Scientist: This site on the bacterial UPF0235 protein Acid_4414 sets positively charged side chains beside nonpolar ones, mostly on strands. How does a helical minibinder accommodate both kinds of chemistry?

The target sequence is MARLTVRVHPRARRSEITGRLGDAWKLALAAPPVDGKANDECVRFLAGWAGVPRSRVRIVTGLTSRIKVVEIEGVPQEDLERRLKASP

The starting binder is SGELEVSEAEVERILEAYRRAARASRRYQRGFARLSPEEQRSLARDLREDIVQALRVGLDPLEVLKSAAEDYEELKPVAEDVIRAARRIAAQ

Folding the sequences together gives this model.
């Protein structure tokens, strides 16, 4: 079980991790700023990025906030952090 | 479980520090004025929530506010300077 804190920016041209924010990460989302659609895109993007099914990704805090805590099953925390540091 | 307790006084102190820094910055004021009315309302409305949630999850609220300002091209060039000034004010 890995945890990732993100600050999301909706209405992006494409979904991508765009940088650090302390112990959190900035996440651009290709979705309108409607909470349901932005949340769906957040889960879809992070599942694809982490290489796990969508059912293993859930937003545990911040469903109505731009700052979200996301849990990802099937990826050790160290592997998640290594992937994050390798991101442009 | 895992969320931190949020002090209302701390939220107000940080919010006021940011607002004072922004009001003192001519460049920030010019950038803000170039935002659409919807963007202006969204930024102003979301400041407090951004601070509260940042404190709740253990992030630096001023770094979160910097990131929020950087979402707007009109504010991005001045965001770092305004946050630096806000941090000085908040430390008083």
């Amino acid at each position: 079980m890995a945890r990732l804190t993100v600050r999301v920016h909706p209405r992006a041209r494409r979904s991508e991790i765009t940088g650090r924010l302390g112990d959190a990460w900035k996440l651009a989302l290709a979705a309108p700023p409607v909470d349901g659609k932005a949340n769906d895109e957040c889960v879809r993007f992070l599942a694809g990025w982490a290489g796990v099914p969508r059912s293993r990704v859930r937003i545990v805090t911040g469903l109505t906030s731009r700052i979200k805590v996301v849990e990802i099953e099937g990826v050790p925390q160290e592997d998640l952090e290594r992937r994050l540091k390798a991101s442009p | 479980s895992g969320e931190l307790e949020v002090s209302e006084a701390e939220v107000e102190r940080i919010l006021e520090a940011y607002r004072r820094a922004a009001r003192a910055s001519r460049r920030y004021q010019r950038g803000f004025a170039r935002l659409s009315p919807e963007e202006q309302r969204s930024l102003a409305r979301d400041l407090r929530e951004d601070i509260v949630q940042a404190l709740r999850v253990g992030l630096d609220p001023l770094e979160v506010l910097k990131s929020a300002a950087e979402d707007y091209e009109e504010l991005k060039p001045v965001a770092e300077d305004v946050i630096r000034a806000a941090r000085r004010i908040a430390a008083q």

Colleague: All structures and binding outcomes here are predictions, with no measured affinities behind them. Each candidate is compared with the reference, the best design so far.

Scientist: Binder Q53, in helix 3, rests against target S65 and I67, while binder V57 grazes target T5, I67 and V69. What do Q53->L and V57->I do?

Colleague: They bring a large predicted loss, and the candidate has no reliable bound arrangement. Extra branched bulk may fit poorly near target I67, but neither substitution can be singled out.

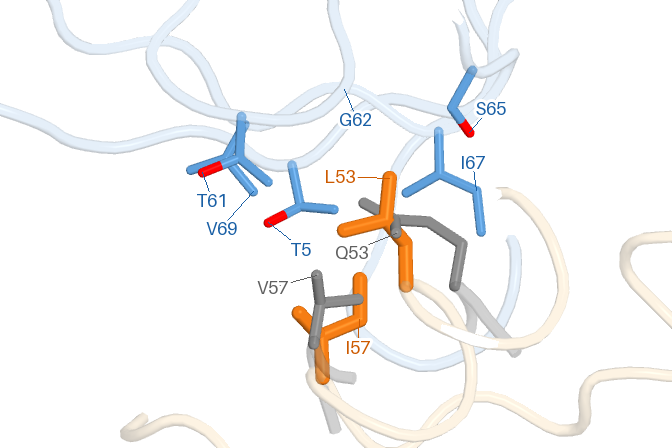
Binder Q53->L and V57->I, with old side chains in gray, new ones in orange, and target residues including T5, S65, I67 and V69 in blue. Dashes in these pictures mark polar contacts in a single prediction; the text goes by what most predictions agree on, which may be fewer bonds.

Scientist: What about R23->A with A68->V? Binder R23, in helix 1, has no lasting target contact, and A68, in helix 4, just brushes target R7.

Colleague: The pair is predicted to improve binding and becomes the reference. V68 now lies against target R7, while A23 still makes no lasting contact. Hydrogen bonds appear from binder Q53 to the target I67 backbone and from binder S67 to target R7. Valine may improve the local fit, though its contribution isn't isolated.

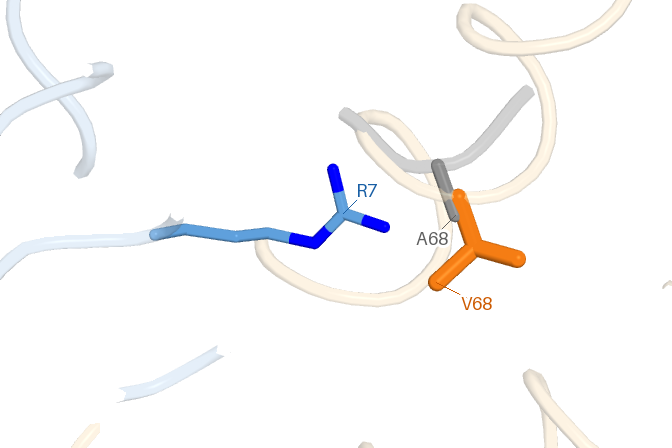
Binder A68->V beside target R7.

Scientist: In helix 4, binder D71 forms a salt bridge with target R7 and leans on target H9. How does D71->E fare?

Colleague: It is predicted to impair binding greatly. E71 keeps both interactions and adds packing against target R7, and binder E49 now meets target S65. These contacts don't explain the loss.

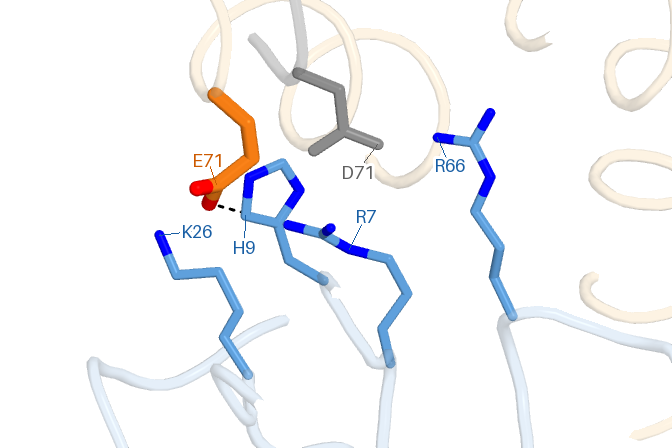
Binder D71->E with target R7, H9, K26 and R66.

Scientist: And Q53->A? The glutamine touches target S65 and I67 and hydrogen-bonds to the latter's backbone.

Colleague: That gives a predicted gain and is carried forward. A53 keeps only the packing against target I67, so the hydrogen bond appears dispensable. A small side chain may settle there more easily, without the cost of immobilizing a flexible polar one.

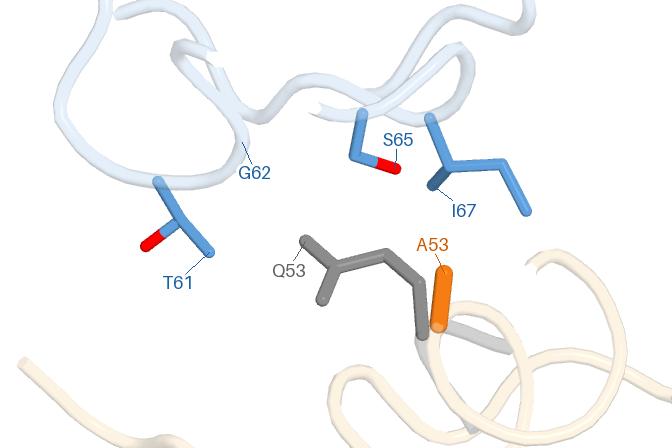
Binder Q53->A near target T61, G62, S65 and I67.

Scientist: On this reference, binder D71 pairs with target R7 and both touches and hydrogen-bonds to target H9. What does D71->E do here?

Colleague: The result is a predicted loss. The salt bridge and packing survive, but the hydrogen bond to target H9 goes, as does the one from binder S67 to target R7. In these surroundings, the extra methylene may disturb the polar network.

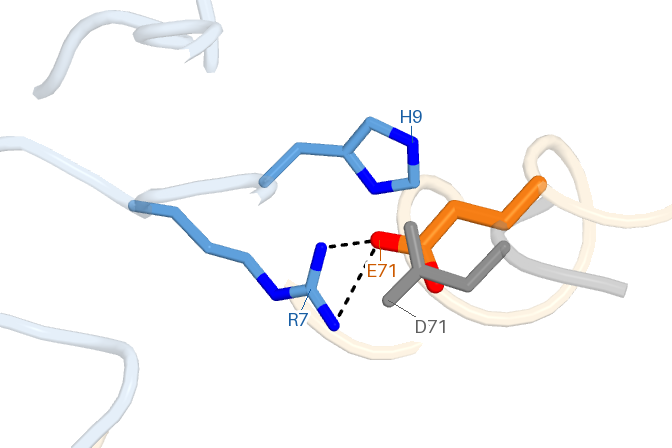
Binder D71->E beside target R7 and H9.

Scientist: Suppose A54->S, V68->P and D71->N come together. Binder A54 and V68 lightly touch target I67 and R7, respectively, and D71 engages target R7 and H9.

Colleague: The predicted loss is large. N71 holds no lasting contact and binder S67 loses its hydrogen bond to target R7. S54 and P68 remain marginal, and contacts appear elsewhere with target T61, G22 and L21. Removing the charge and putting proline in a helix are both plausible causes.

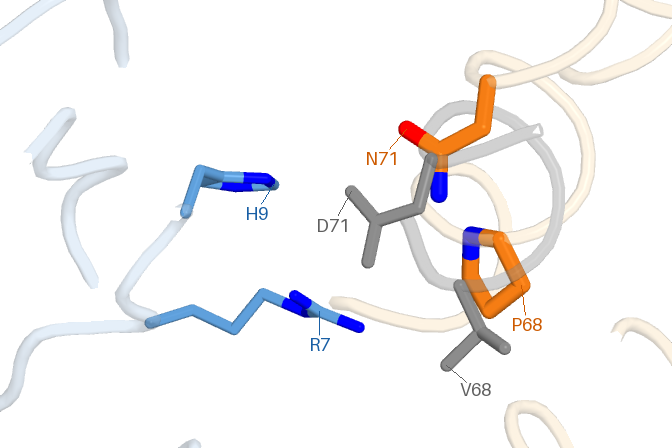
Binder D71->N and V68->P with target R7 and H9.

Scientist: Binder E3, in a loop, lies against target T61. Binder D50 forms salt bridges with target R7 and R66, and binder E70 with target K26. What follows from E3->Y, D50->Y and E70->K?

Colleague: They are predicted to impair binding severely. The binder sits differently, with Y3 against a patch including target P33, A38 and K68, while Y50 and K70 lack stable contacts. Losing the acidic partners probably undermines the original arrangement.

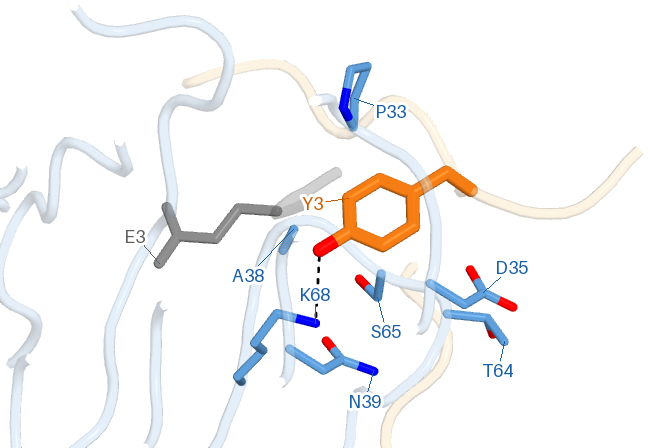
Binder E3->Y near target P33, A38, T64 and K68, with the old binder laid onto the new pose.

Scientist: What if E3->L alone replaces that glutamate against target T61?

Colleague: Predicted binding is about the same, so the reference stays. Leucine also rests on target T61, suggesting that this contact needs no charge.

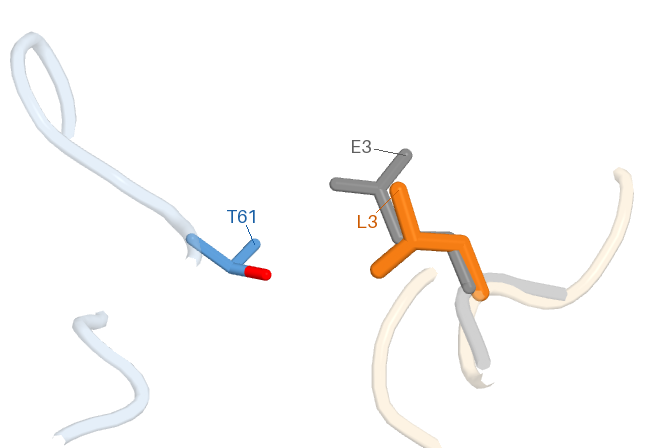
Binder E3->L beside target T61.

Scientist: Take E3->A with D71->Y, changing the residue at target T61 and the acid at target R7 and H9. What happens?

Colleague: A large predicted loss follows. A3 only skims target T61. Y71 hydrogen-bonds to target R7 and H9 and still lies against the histidine, but has no salt bridge. Hydrogen bonds may be a poor replacement for charge pairing, although the alanine could contribute too.

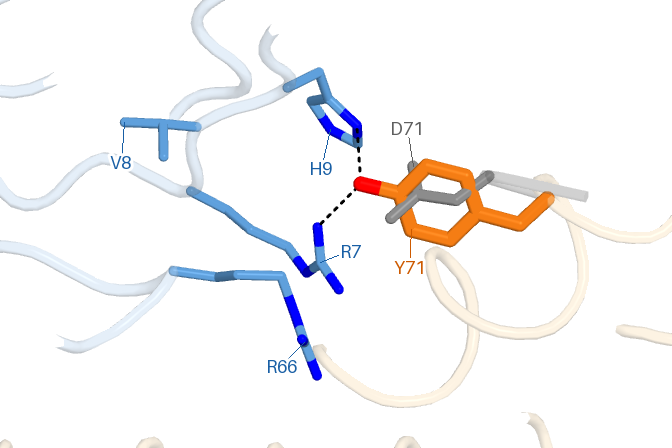
Binder D71->Y with target R7, V8, H9 and R66.

Scientist: How about D50->Y by itself, where the helix 3 aspartate bridges target R7 and R66?

Colleague: It is predicted to impair binding. Tyrosine lies against target R66 but forms neither salt bridge, and binder D46 and E49 lose their own bridges to that arginine. D50 may therefore organize a larger cluster of charges.

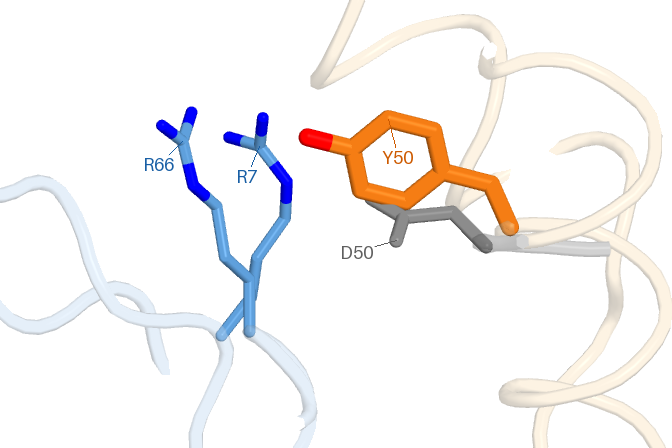
Binder D50->Y beside target R7 and R66.

Scientist: Binder V68 makes only glancing contact with target R7 in this reference. What comes of V68->D?

Colleague: A large predicted loss. D68 does form a salt bridge with target R7, but binder S67 loses its packing and a hydrogen bond there, and binder E70 loses its bridge to target K26. The added acid may draw the arginine out of a better arrangement.

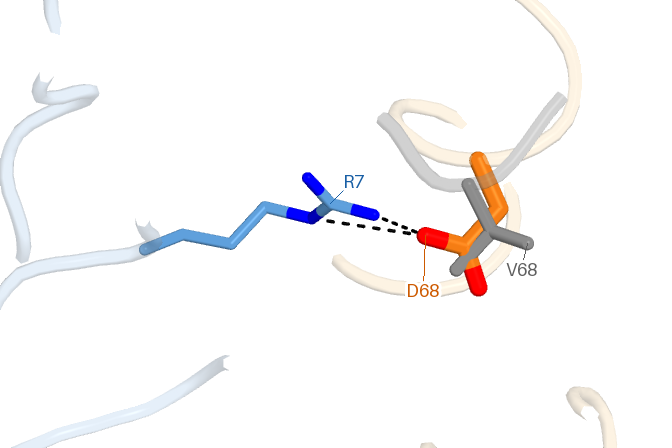
Binder V68->D next to target R7.

Scientist: Consider D46->E, S67->V and D71->E. Binder D46, in helix 3, touches and forms a salt bridge with target R66. Binder S67, in helix 4, touches target R7 and L21 and hydrogen-bonds to the arginine, while D71 engages target R7 and H9.

Colleague: Together they yield a predicted gain, and all three enter the reference. E46 keeps its packing without the bridge, and V67 fits against target R7, L21 and K26. E71 retains all the aspartate's interactions, though binder E70 loses its bridge to target K26. Valine may suit the leucine and the hydrocarbon stems of the basic residues. Since D71->E alone gives predicted losses, its effect may depend on its companions, or be outweighed by them.

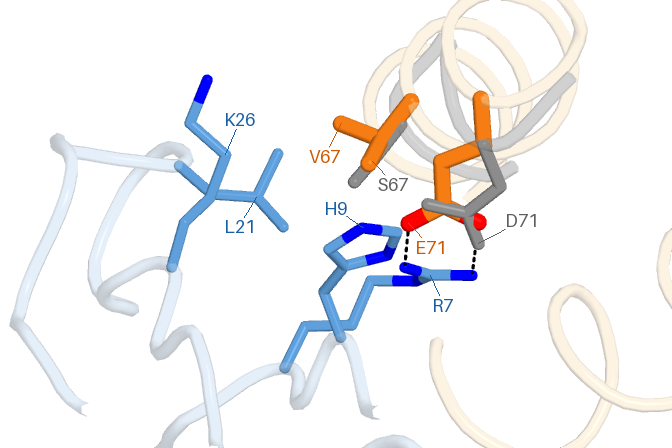
Binder S67->V and D71->E with target R7, H9, L21 and K26.

Scientist: Then what of A54->S, E63->D and V67->Y? Binder A54 and E63 graze target I67 and L21, respectively, and V67 sits against target R7, L21 and K26.

Colleague: This candidate is predicted to impair binding sharply. Y67 keeps valine's partners, S54 and D63 stay peripheral, and binder L59 gains contact with target T5. However, binder E71 no longer packs against target H9. The ring may crowd that region, but the substitutions aren't separated.

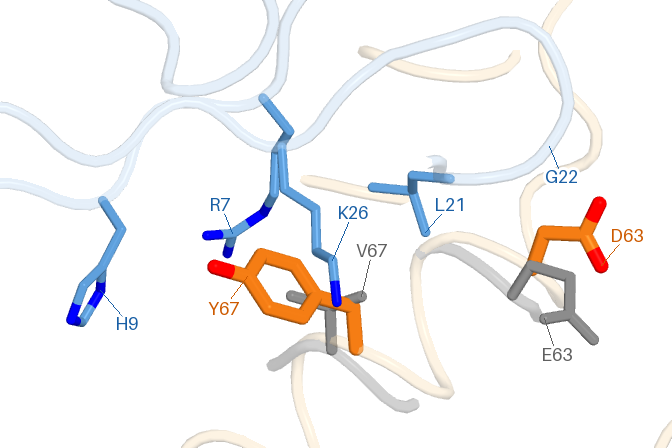
Binder V67->Y and E63->D near target R7, H9, L21, G22 and K26.

Scientist: Binder E71 has a salt bridge to target R7, plus packing and a hydrogen bond with target H9. What does E71->K do?

Colleague: It causes a large predicted loss. K71 makes no lasting contact, and binder V67 parts from target K26. The likely reason is that a positive side chain cannot pair with the arginine.

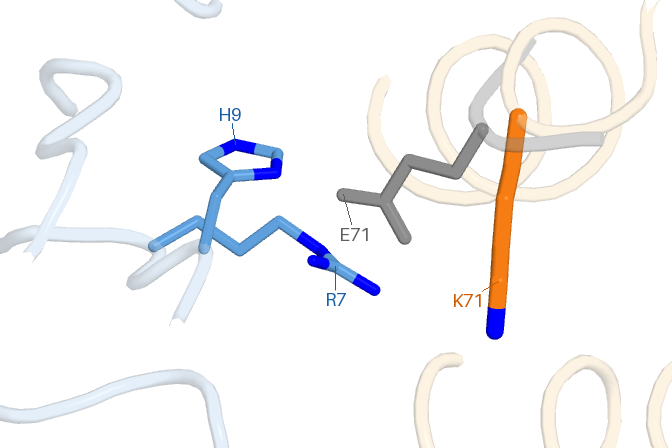
Binder E71->K beside target R7 and H9.

Scientist: And G31->R with F32->Y, in helix 2, where neither binder residue consistently touches the target?

Colleague: Predicted binding is essentially unchanged, and the pair isn't kept. Neither new side chain engages the target, which probably explains it.

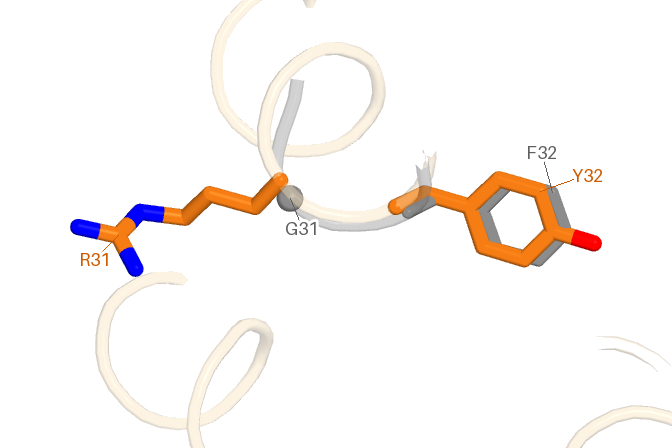
Binder G31->R and F32->Y, with no target residue close enough to draw.

Scientist: Binder S1 brushes target R3 and T61, binder V64 rests on target I67, and binder V67 meets target R7, L21 and K26. How do S1->D, V64->I and V67->I fare?

Colleague: The predicted loss is large, with no dependable placement of the binder. The valine sites may have little spare room, but there are no reliable contacts to confirm that or rule out the terminal aspartate.

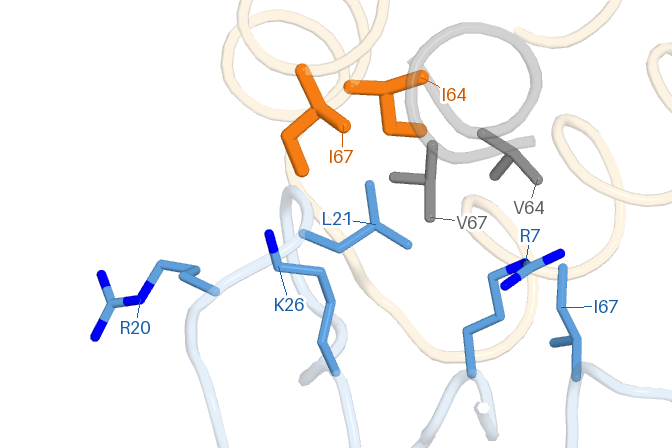
Binder V67->I and V64->I, laid onto the earlier design's pose, near target R7, L21, K26 and I67.

Scientist: Binder A44 is in helix 3, without a stable target contact. What about A44->R?

Colleague: There is no appreciable predicted gain or loss, so the reference stands. The arginine also makes no lasting contact, so its charge presumably matters little there.

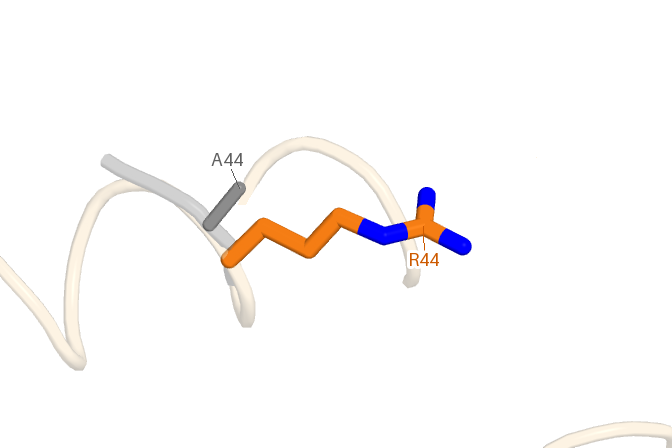
Binder A44->R, with no target residue near enough to show.

Scientist: What happens with D50->E and E71->R? Binder D50 bridges target R7 and R66, and E71 engages target R7 and H9.

Colleague: They are predicted to impair binding greatly. E50 keeps both bridges, but R71 puts positive charge beside target R7. Binder E46 and V67 lose their packing on target R66 and R7, respectively, while binder S1 gains a backbone hydrogen bond to target T61. Repulsion is the likelier cause, consistent with E71->K, though D50->E isn't assessed alone.

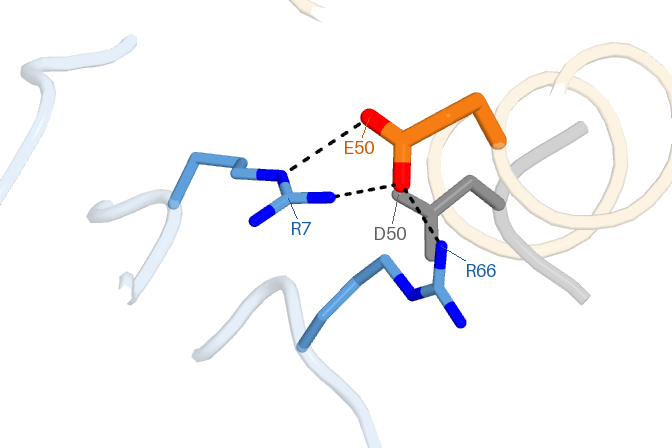
Binder D50->E with target R7 and R66.

Scientist: Which design is best overall?

Colleague: The one carrying R23->A, D46->E, Q53->A, S67->V, A68->V and D71->E. It shows a large predicted gain over the start, with a confidently modelled interface.

Its sequence is SGELEVSEAEVERILEAYRRAAAASRRYQRGFARLSPEEQRSLARELREDIVAALRVGLDPLEVLKVVAEEYEELKPVAEDVIRAARRIAAQ

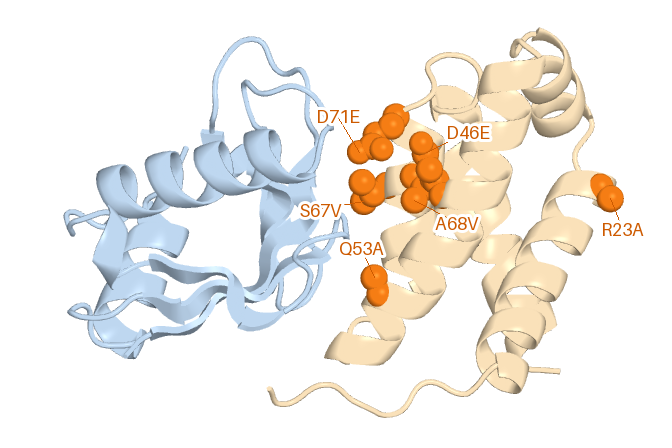
The whole final complex, with the target pale blue, the binder pale orange, and side chains that differ from the start as orange spheres.

Scientist: So what does this target want from a binder?

Colleague: The predictions favor precisely placed acids beside compact nonpolar side chains. Binder D50 pairs with target R7 and R66, with binder E49 and E46 also meeting the latter. An acid at binder position 71 engages target R7 and H9, as aspartate or, with suitable accompanying substitutions, glutamate. Binder A53, V57, L59 and V64 cover target I67, and binder V67 lies across target R7, L21 and K26. At target T61, binder position 3 accepts glutamate or leucine.

They disfavor a neutral or positive residue at binder position 71, tyrosine at 50, and aspartate at 68, despite its new salt bridge. Proline in helix 4 and larger side chains at the binder's nonpolar contacts also look risky, though that evidence comes only from combined substitutions.